Researcher: The target is an ArsR family transcriptional regulator from the TACK group: MSNSFLENPENEIEVLMGDIVRVLGLLLGRLWLSELCSEVSAFRTSLGRPQDFSEKDLKNAIKRLEDLKIVSVEEGLRATFGAPEQDFLVGLNVAVPIIEFLSKDEDVKRYRLLLKGS

The starting nanobody, numbered sequentially along its chain, is: QVQLQESGGGLVQPGGSLRLSCAASGLTSSNYLMSWYRQAPGKERELVATTLSSTNSNQYADSVKGRFTISRDNAKNTVSLQMNSLKPEDTAVYYCNLRIGDRGDGGPYWGQGTQVTVSS

Predicted starting complex, target first:
């Protein structure tokens, strides 16, 4: 029930929530918000889905995922070439239904095939 | 390259305890999801417990909550499942499952399984 956005998203924010979960499920690491933005953009583009989203949309989707306890968010300082920058570190909380869904997900399968190049 | 070996299974009376271990070799990443599945005769394999290394997030099937505890030993690349208050319905082959964080090829990898039998 709390995962209906994965199969039947009702709006653009729910689509984005699903993309975030898929990317985090592939990488299994924690990502800075800036890294996550890049990874979701690459995921969409690779699948032929060039619809853009704002950083505000990404933060909104992450907040909803955090409220659902699907992700954990930690504020921190990300190293840069210059001064460290304030950022948010995002990671997937495991849940039985999420793991089961991701194991069968067609978008994840297609993305992995596209990355292997062919 | 990646290999998983389960151990710790056996025969135990109802109410008893067992501790399963899964040792991983060939790991190339510290970002991994390790899970215990079980399969009883004539039943589908089911997820029992899981742990994600990057967020230290653990989850359990409802049927084992409060009785089973998953834990990680990162120094040994080992995941354990402490099984307390065992019931006959816990009888199954227990499998270790590993997914490694990788965009391209991160598993799944499966162990060979270890038998747990709960019987008086």
């Amino acid at each position: 029930m709390s995962n209906s956005f994965l199969e039947n998203p009702e709006n653009e924010i729910e689509v984005l929530m699903g993309d975030i979960v898929r990317v985090l499920g592939l990488l299994l690491g924690r990502l800075w918000l800036s890294e996550l933005c890049s990874e979701v953009s690459a995921f969409r583009t690779s699948l032929g889905r060039p619809q853009d989203f704002s950083e505000k949309d990404l933060k909104n989707a992450i907040k909803r995922l955090e409220d659902l306890k699907i992700v954990s968010v930690e504020e921190g300082l990300r190293a840069t070439f210059g001064a460290p920058e304030q950022d948010f570190l995002v990671g997937l909380n495991v849940a039985v239904p999420i793991i089961e869904f991701l194991s069968k997900d067609e978008d994840v399968k297609r993305y992995r095939l596209l990355l292997k190049g062919s | 390259q990646v290999q998983l070996q389960e151990s710790g299974g056996g025969l135990v009376q109802p109410g008893g305890s067992l501790r399963l271990s899964c040792a991983a070799s060939g790991l190339t990443s510290s970002n991994y999801l390790m899970s215990w599945y079980r399969q009883a005769p004539g039943k589908e394999r089911e997820l029992v417990a899981t742990t994600l290394s990057s967020t230290n997030s653990n989850q359990y099937a409802d049927s084992v909550k409060g009785r089973f505890t998953i834990s990680r030993d990162n120094a040994k690349n080992t995941v354990s499942l402490q099984m307390n208050s065992l019931k006959p319905e816990d009888t199954a082959v227990y499998y270790c499952n590993l997914r490694i964080g990788d965009r391209g090829d991160g598993g799944p990898y499966w162990g060979q399984g270890t038998q747990v039998t709960v019987s008086s």

Modeller: All structures and outcomes here are computed predictions, and no binding has been measured.

Researcher: What does L52K/G106S do? Binder Leu52, in CDR2, rests against target Leu28, Leu92 and Val94, while Gly106 in CDR3 grazes target Arg112.

Modeller: The pair is predicted to be very harmful, and no reliable pose emerges. Burying lysine's charge among hydrophobic residues is probably costly, though the serine may contribute.

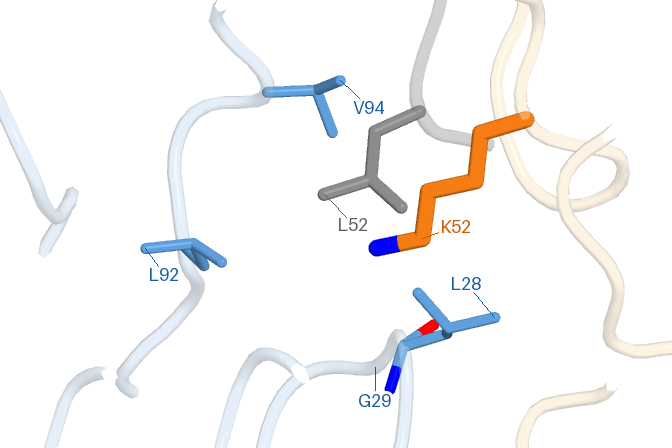
L52K near target Leu28, Gly29, Leu92 and Val94, with the old side chain gray, the new one orange and target residues blue. Throughout, dashed lines are the polar contacts of just the one model drawn; the text counts only contacts that most of the models share.

Researcher: And L52V, against that same hydrophobic patch?

Modeller: It is a poorer predicted binder, with an uncertain pose. Valine is nonpolar but may be too short to reach across the patch.

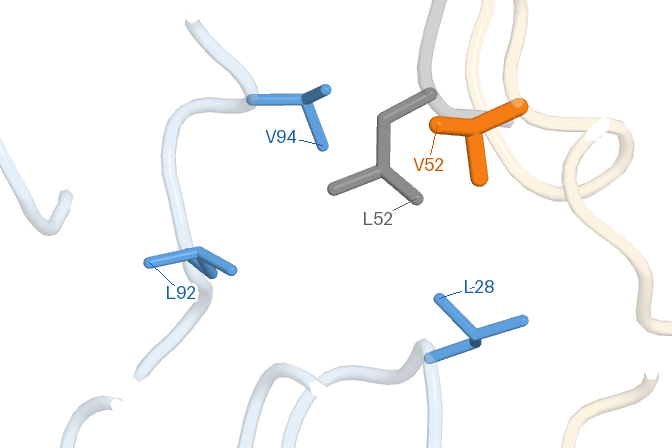
L52V beside target Leu28, Leu92 and Val94.

Researcher: In T50L/G101W, CDR2's Thr50 brushes target Val94 and Ile99, and CDR3's Gly101 brushes target Leu26, Leu27 and Leu28.

Modeller: The modelled interaction gets much weaker, without a dependable pose. Either larger side chain could crowd the interface.

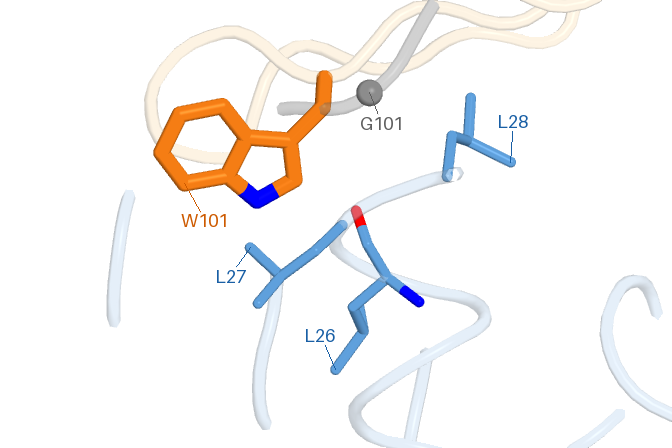
G101W near target Leu26, Leu27 and Leu28.

Researcher: What about G101Q alone, beside those target leucines?

Modeller: That is predicted to be very harmful, and the nanobody finds no convincing placement. This loop may need glycine's small size or backbone freedom.

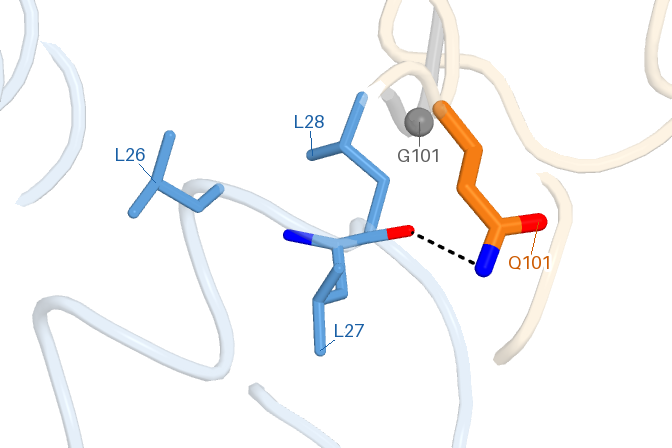
G101Q near target Leu26, Leu27 and Leu28.

Researcher: L52F puts a ring where leucine meets target Leu28, Leu92 and Val94.

Modeller: The variant is a poorer predicted binder. Phe52 keeps Leu28 and Val94 but loses Leu92, so a rigid ring seems to fit less well than leucine.

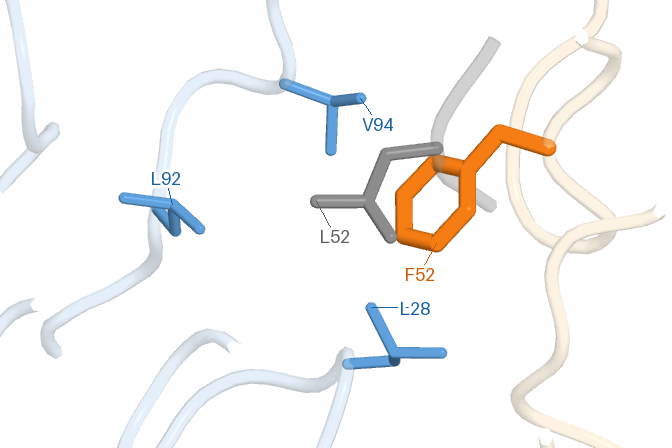
L52F with target Leu28, Leu92 and Val94.

Researcher: R99D reverses a CDR3 charge. Arg99 lies against target Ser103 and close to target Arg112.

Modeller: It is predicted to be helpful and becomes the baseline. Asp99 forms a salt bridge with Arg112, so attraction probably replaces repulsion. In the framework, Glu44 now pairs with target Lys104, while Leu47 gains contact with target Ile99 and a backbone hydrogen bond to target Glu100. The gain comes despite binder Ser54 and Asp102 losing their hydrogen bonds to the target.

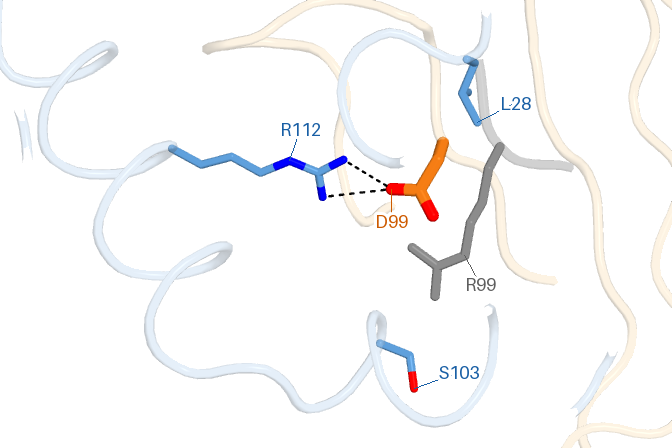
R99D with target Leu28, Ser103 and Arg112.

Researcher: On that baseline, CDR3's Gly107 makes a backbone hydrogen bond to target Arg112. How does G107N fare?

Modeller: The modelled interaction becomes far weaker. Asn107 only skims target Lys116, and both that hydrogen bond and binder Glu44's salt bridge disappear, despite new packing elsewhere. Glycine may permit a loop shape that asparagine disfavors.

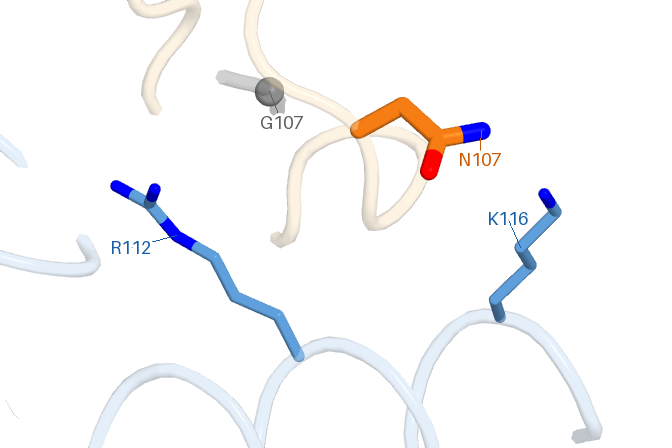
G107N with target Arg112 and Lys116.

Researcher: Consider L33P/L52M. CDR1's Leu33 currently sits against target Leu28 and Ile99, and Leu52 against target Leu28 and Val94.

Modeller: This is a much poorer predicted binder, with no trustworthy pose. Proline could distort the backbone and give up leucine's packing, but this variant cannot separate the mutations.

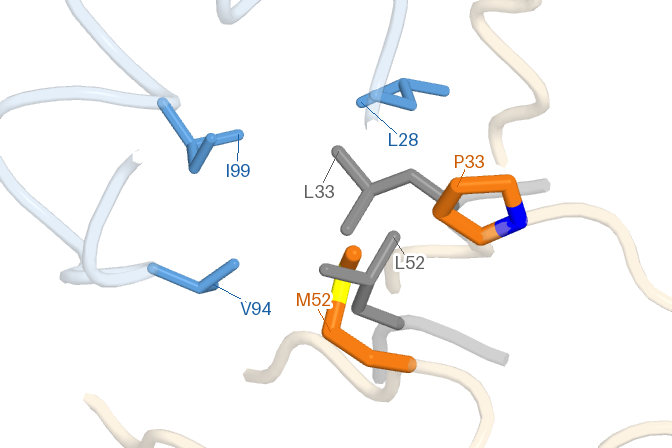
L33P/L52M, laid onto the earlier design's pose, with target Leu28, Val94 and Ile99.

Researcher: In N56G/D99M, CDR2's Asn56 has no stable target contact, while Asp99 pairs with target Arg112.

Modeller: Together they are predicted to be harmful. Gly56 also stays off the target, and Met99 just brushes target Leu28. The salt bridges from binder positions 99 and 44 vanish, which likely outweighs new CDR3 backbone hydrogen bonds, though the glycine could matter too.

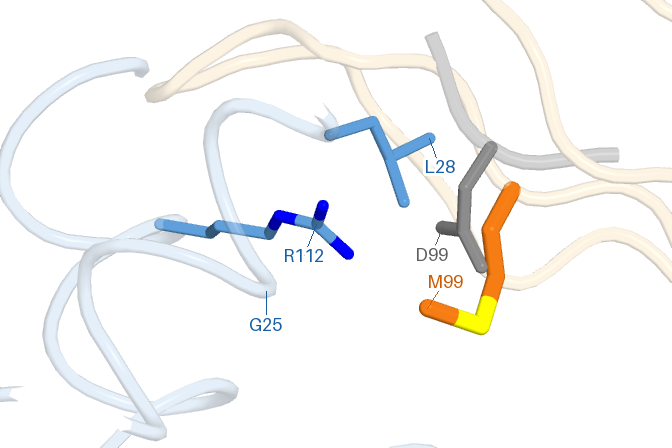
D99M with target Gly25, Leu28 and Arg112.

Researcher: And L33F/D102S? Leu33 contacts target Leu28 and Ile99, and CDR3's Asp102 hardly touches target Leu26.

Modeller: The modelled interaction weakens sharply, leaving the pose unresolved. Phenylalanine may overfill leucine's space, or losing aspartate may unsettle CDR3.

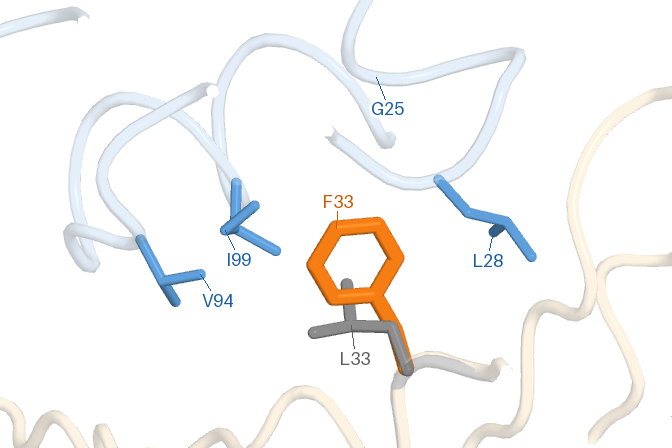
L33F with target Gly25, Leu28, Val94 and Ile99.

Researcher: I100F/R103F changes CDR3. Ile100 grazes target Leu26 and Leu28. Arg103 lies against target Leu27 and Leu115 and forms a salt bridge with target Glu39.

Modeller: The variant is a better predicted binder and becomes the baseline, retaining R99D. Phe100 nestles against target Leu26, Leu28 and Leu102, while Phe103 only brushes target Arg112. Binder Gly101 gains a backbone hydrogen bond with target Leu26, Gly104 gains one to Arg112, and Asp105 meets Leu115. Burying a ring among leucines plausibly offsets the lost salt bridge and Leu52's lost contact with target Val94, although neither mutation is isolated here.

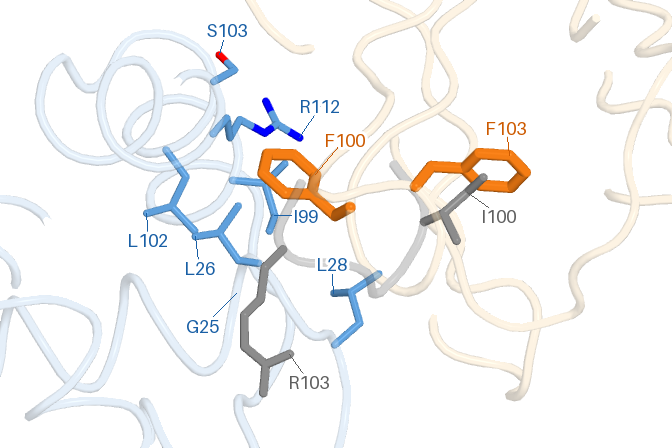
I100F/R103F with target Gly25, Leu26, Leu28, Ile99, Leu102, Ser103 and Arg112.

Researcher: What happens with L33Y/G101A? Leu33 still contacts target Leu28 and Ile99, and Gly101 has that backbone bond to Leu26.

Modeller: The combination is predicted to be very harmful and yields no credible pose. Tyrosine may be too bulky, and even alanine's methyl group could disturb the close backbone approach. Both explanations fit the earlier variants, but either mutation could be responsible.

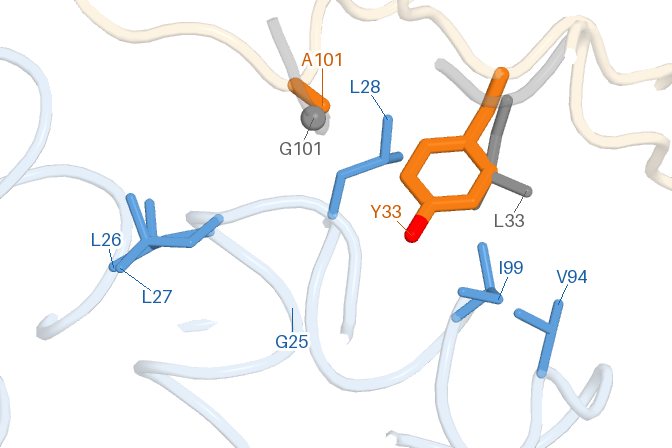
L33Y/G101A with target Gly25, Leu26, Leu27, Leu28, Val94 and Ile99.

Researcher: In Y32D/G104R, CDR1's Tyr32 lightly touches target Leu28, and Gly104's backbone bonds to target Arg112.

Modeller: The modelled interaction gets weaker. Asp32 still skims Leu28, but Arg104 makes no lasting contact. Binder Phe100 leaves target Leu26 and Leu28, while Phe103 settles against target Leu26, Leu27 and Leu115. A positive charge near Arg112 may rearrange the loop, though Asp32's share is unknown.

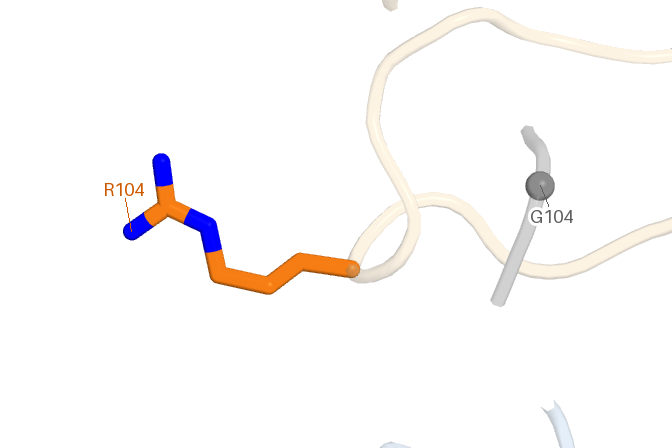
G104R, with the old binder laid onto the new pose and no target residue close enough to draw.

Researcher: How about F100K, replacing the ring that meets target Leu26, Leu28 and Leu102?

Modeller: It is a far poorer predicted binder. Lys100 scarcely reaches Leu28, and binder Gly101 loses its bond to Leu26. A charged, flexible side chain probably cannot anchor the loop among these leucines.

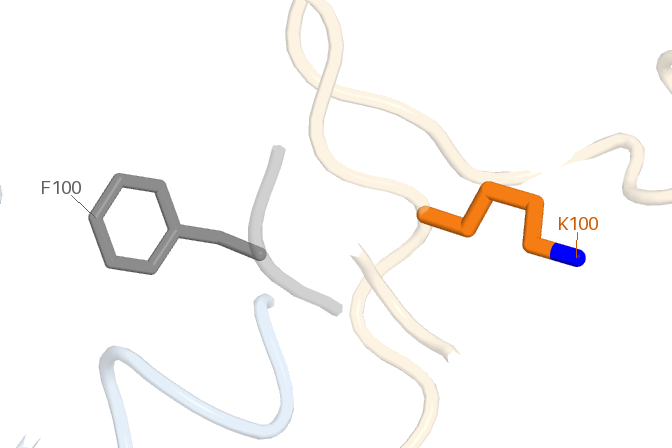
F100K, with the old binder laid onto the new pose and no target residue close enough to draw.

Researcher: And F100L, which swaps that same ring for an aliphatic side chain?

Modeller: It is predicted to be harmful, though less so than lysine. Leu100 only grazes target Leu28, and Gly101's bond is lost again, even as Phe103 gains contact with target Leu26. Hydrophobicity alone seems insufficient, and the ring's size and shape probably matter.

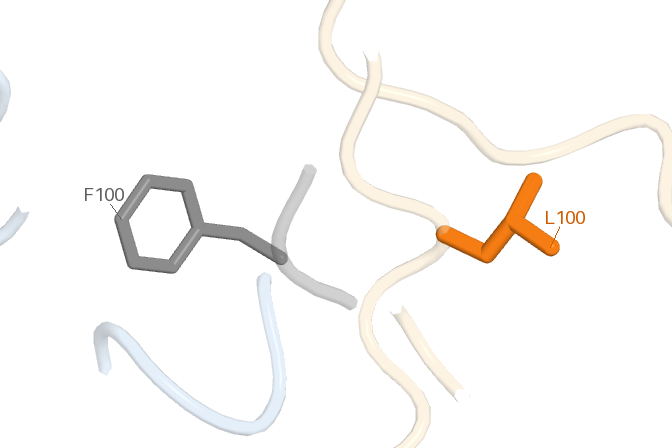
F100L, with the old binder laid onto the new pose and no target residue close enough to draw.

Researcher: What about L52M alone? In this baseline, Leu52 rests only against target Leu28.

Modeller: It is predicted to be harmless, with about the same outcome, and the baseline stays. Met52 lightly touches target Leu28 and Val94, and binder Asn31 gains a hydrogen bond to Leu28's backbone. Flexible, nonpolar methionine seems an adequate substitute. That casts suspicion on proline in L33P/L52M, although the baseline was different.

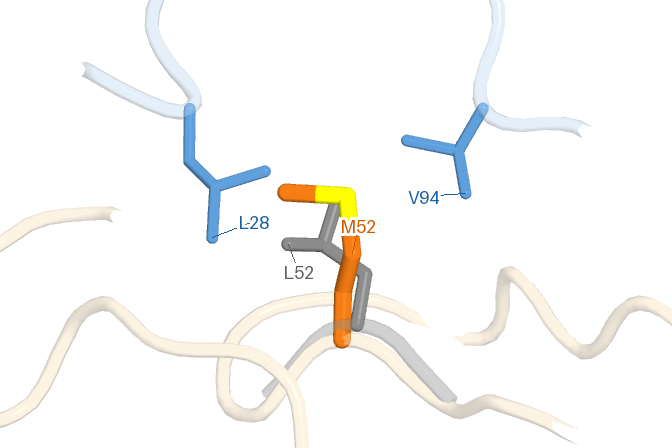
L52M with target Leu28 and Val94.

Researcher: Which design is best overall?

Modeller: R99D/I100F/R103F is a far better predicted binder than the start, with moderate confidence in its interface. Its sequence is: QVQLQESGGGLVQPGGSLRLSCAASGLTSSNYLMSWYRQAPGKERELVATTLSSTNSNQYADSVKGRFTISRDNAKNTVSLQMNSLKPEDTAVYYCNLDFGDFGDGGPYWGQGTQVTVSS

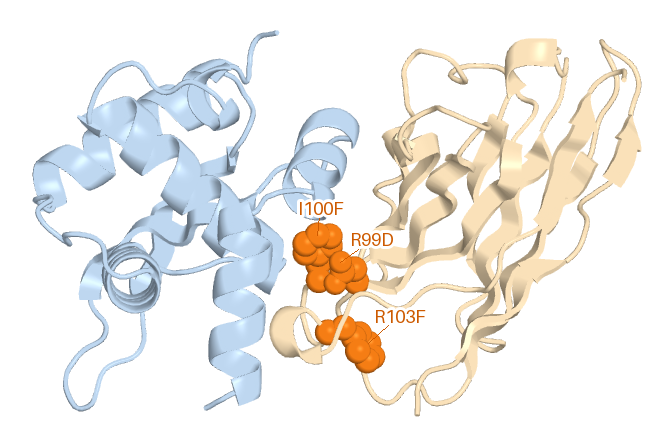
The whole final complex, with the target pale blue, the binder pale orange and side chains that differ from the start as orange spheres.

Researcher: What does this target want from a binder?

Modeller: The predictions favor well-fitted hydrophobic side chains with complementary charges nearby. Binder Phe100 covers target Leu26, Leu28 and Leu102, Leu33 meets target Leu28 and Ile99, and position 52 suits leucine or methionine beside Leu28. Framework Leu47 adds packing against target Val96, Ile99 and Glu100. Acidic binder residues at 99 and 44 pair with target Arg112 and Lys104. The CDR3 glycines at 101, 104 and 107 are best kept, probably because they let the backbone approach Leu26 and Arg112.

The predictions disfavor positive charge near Arg112, lysine or leucine at 100, and valine or phenylalanine at 52. Lysine at 52 and proline or aromatic rings at 33 also look risky, though they appear only alongside other mutations.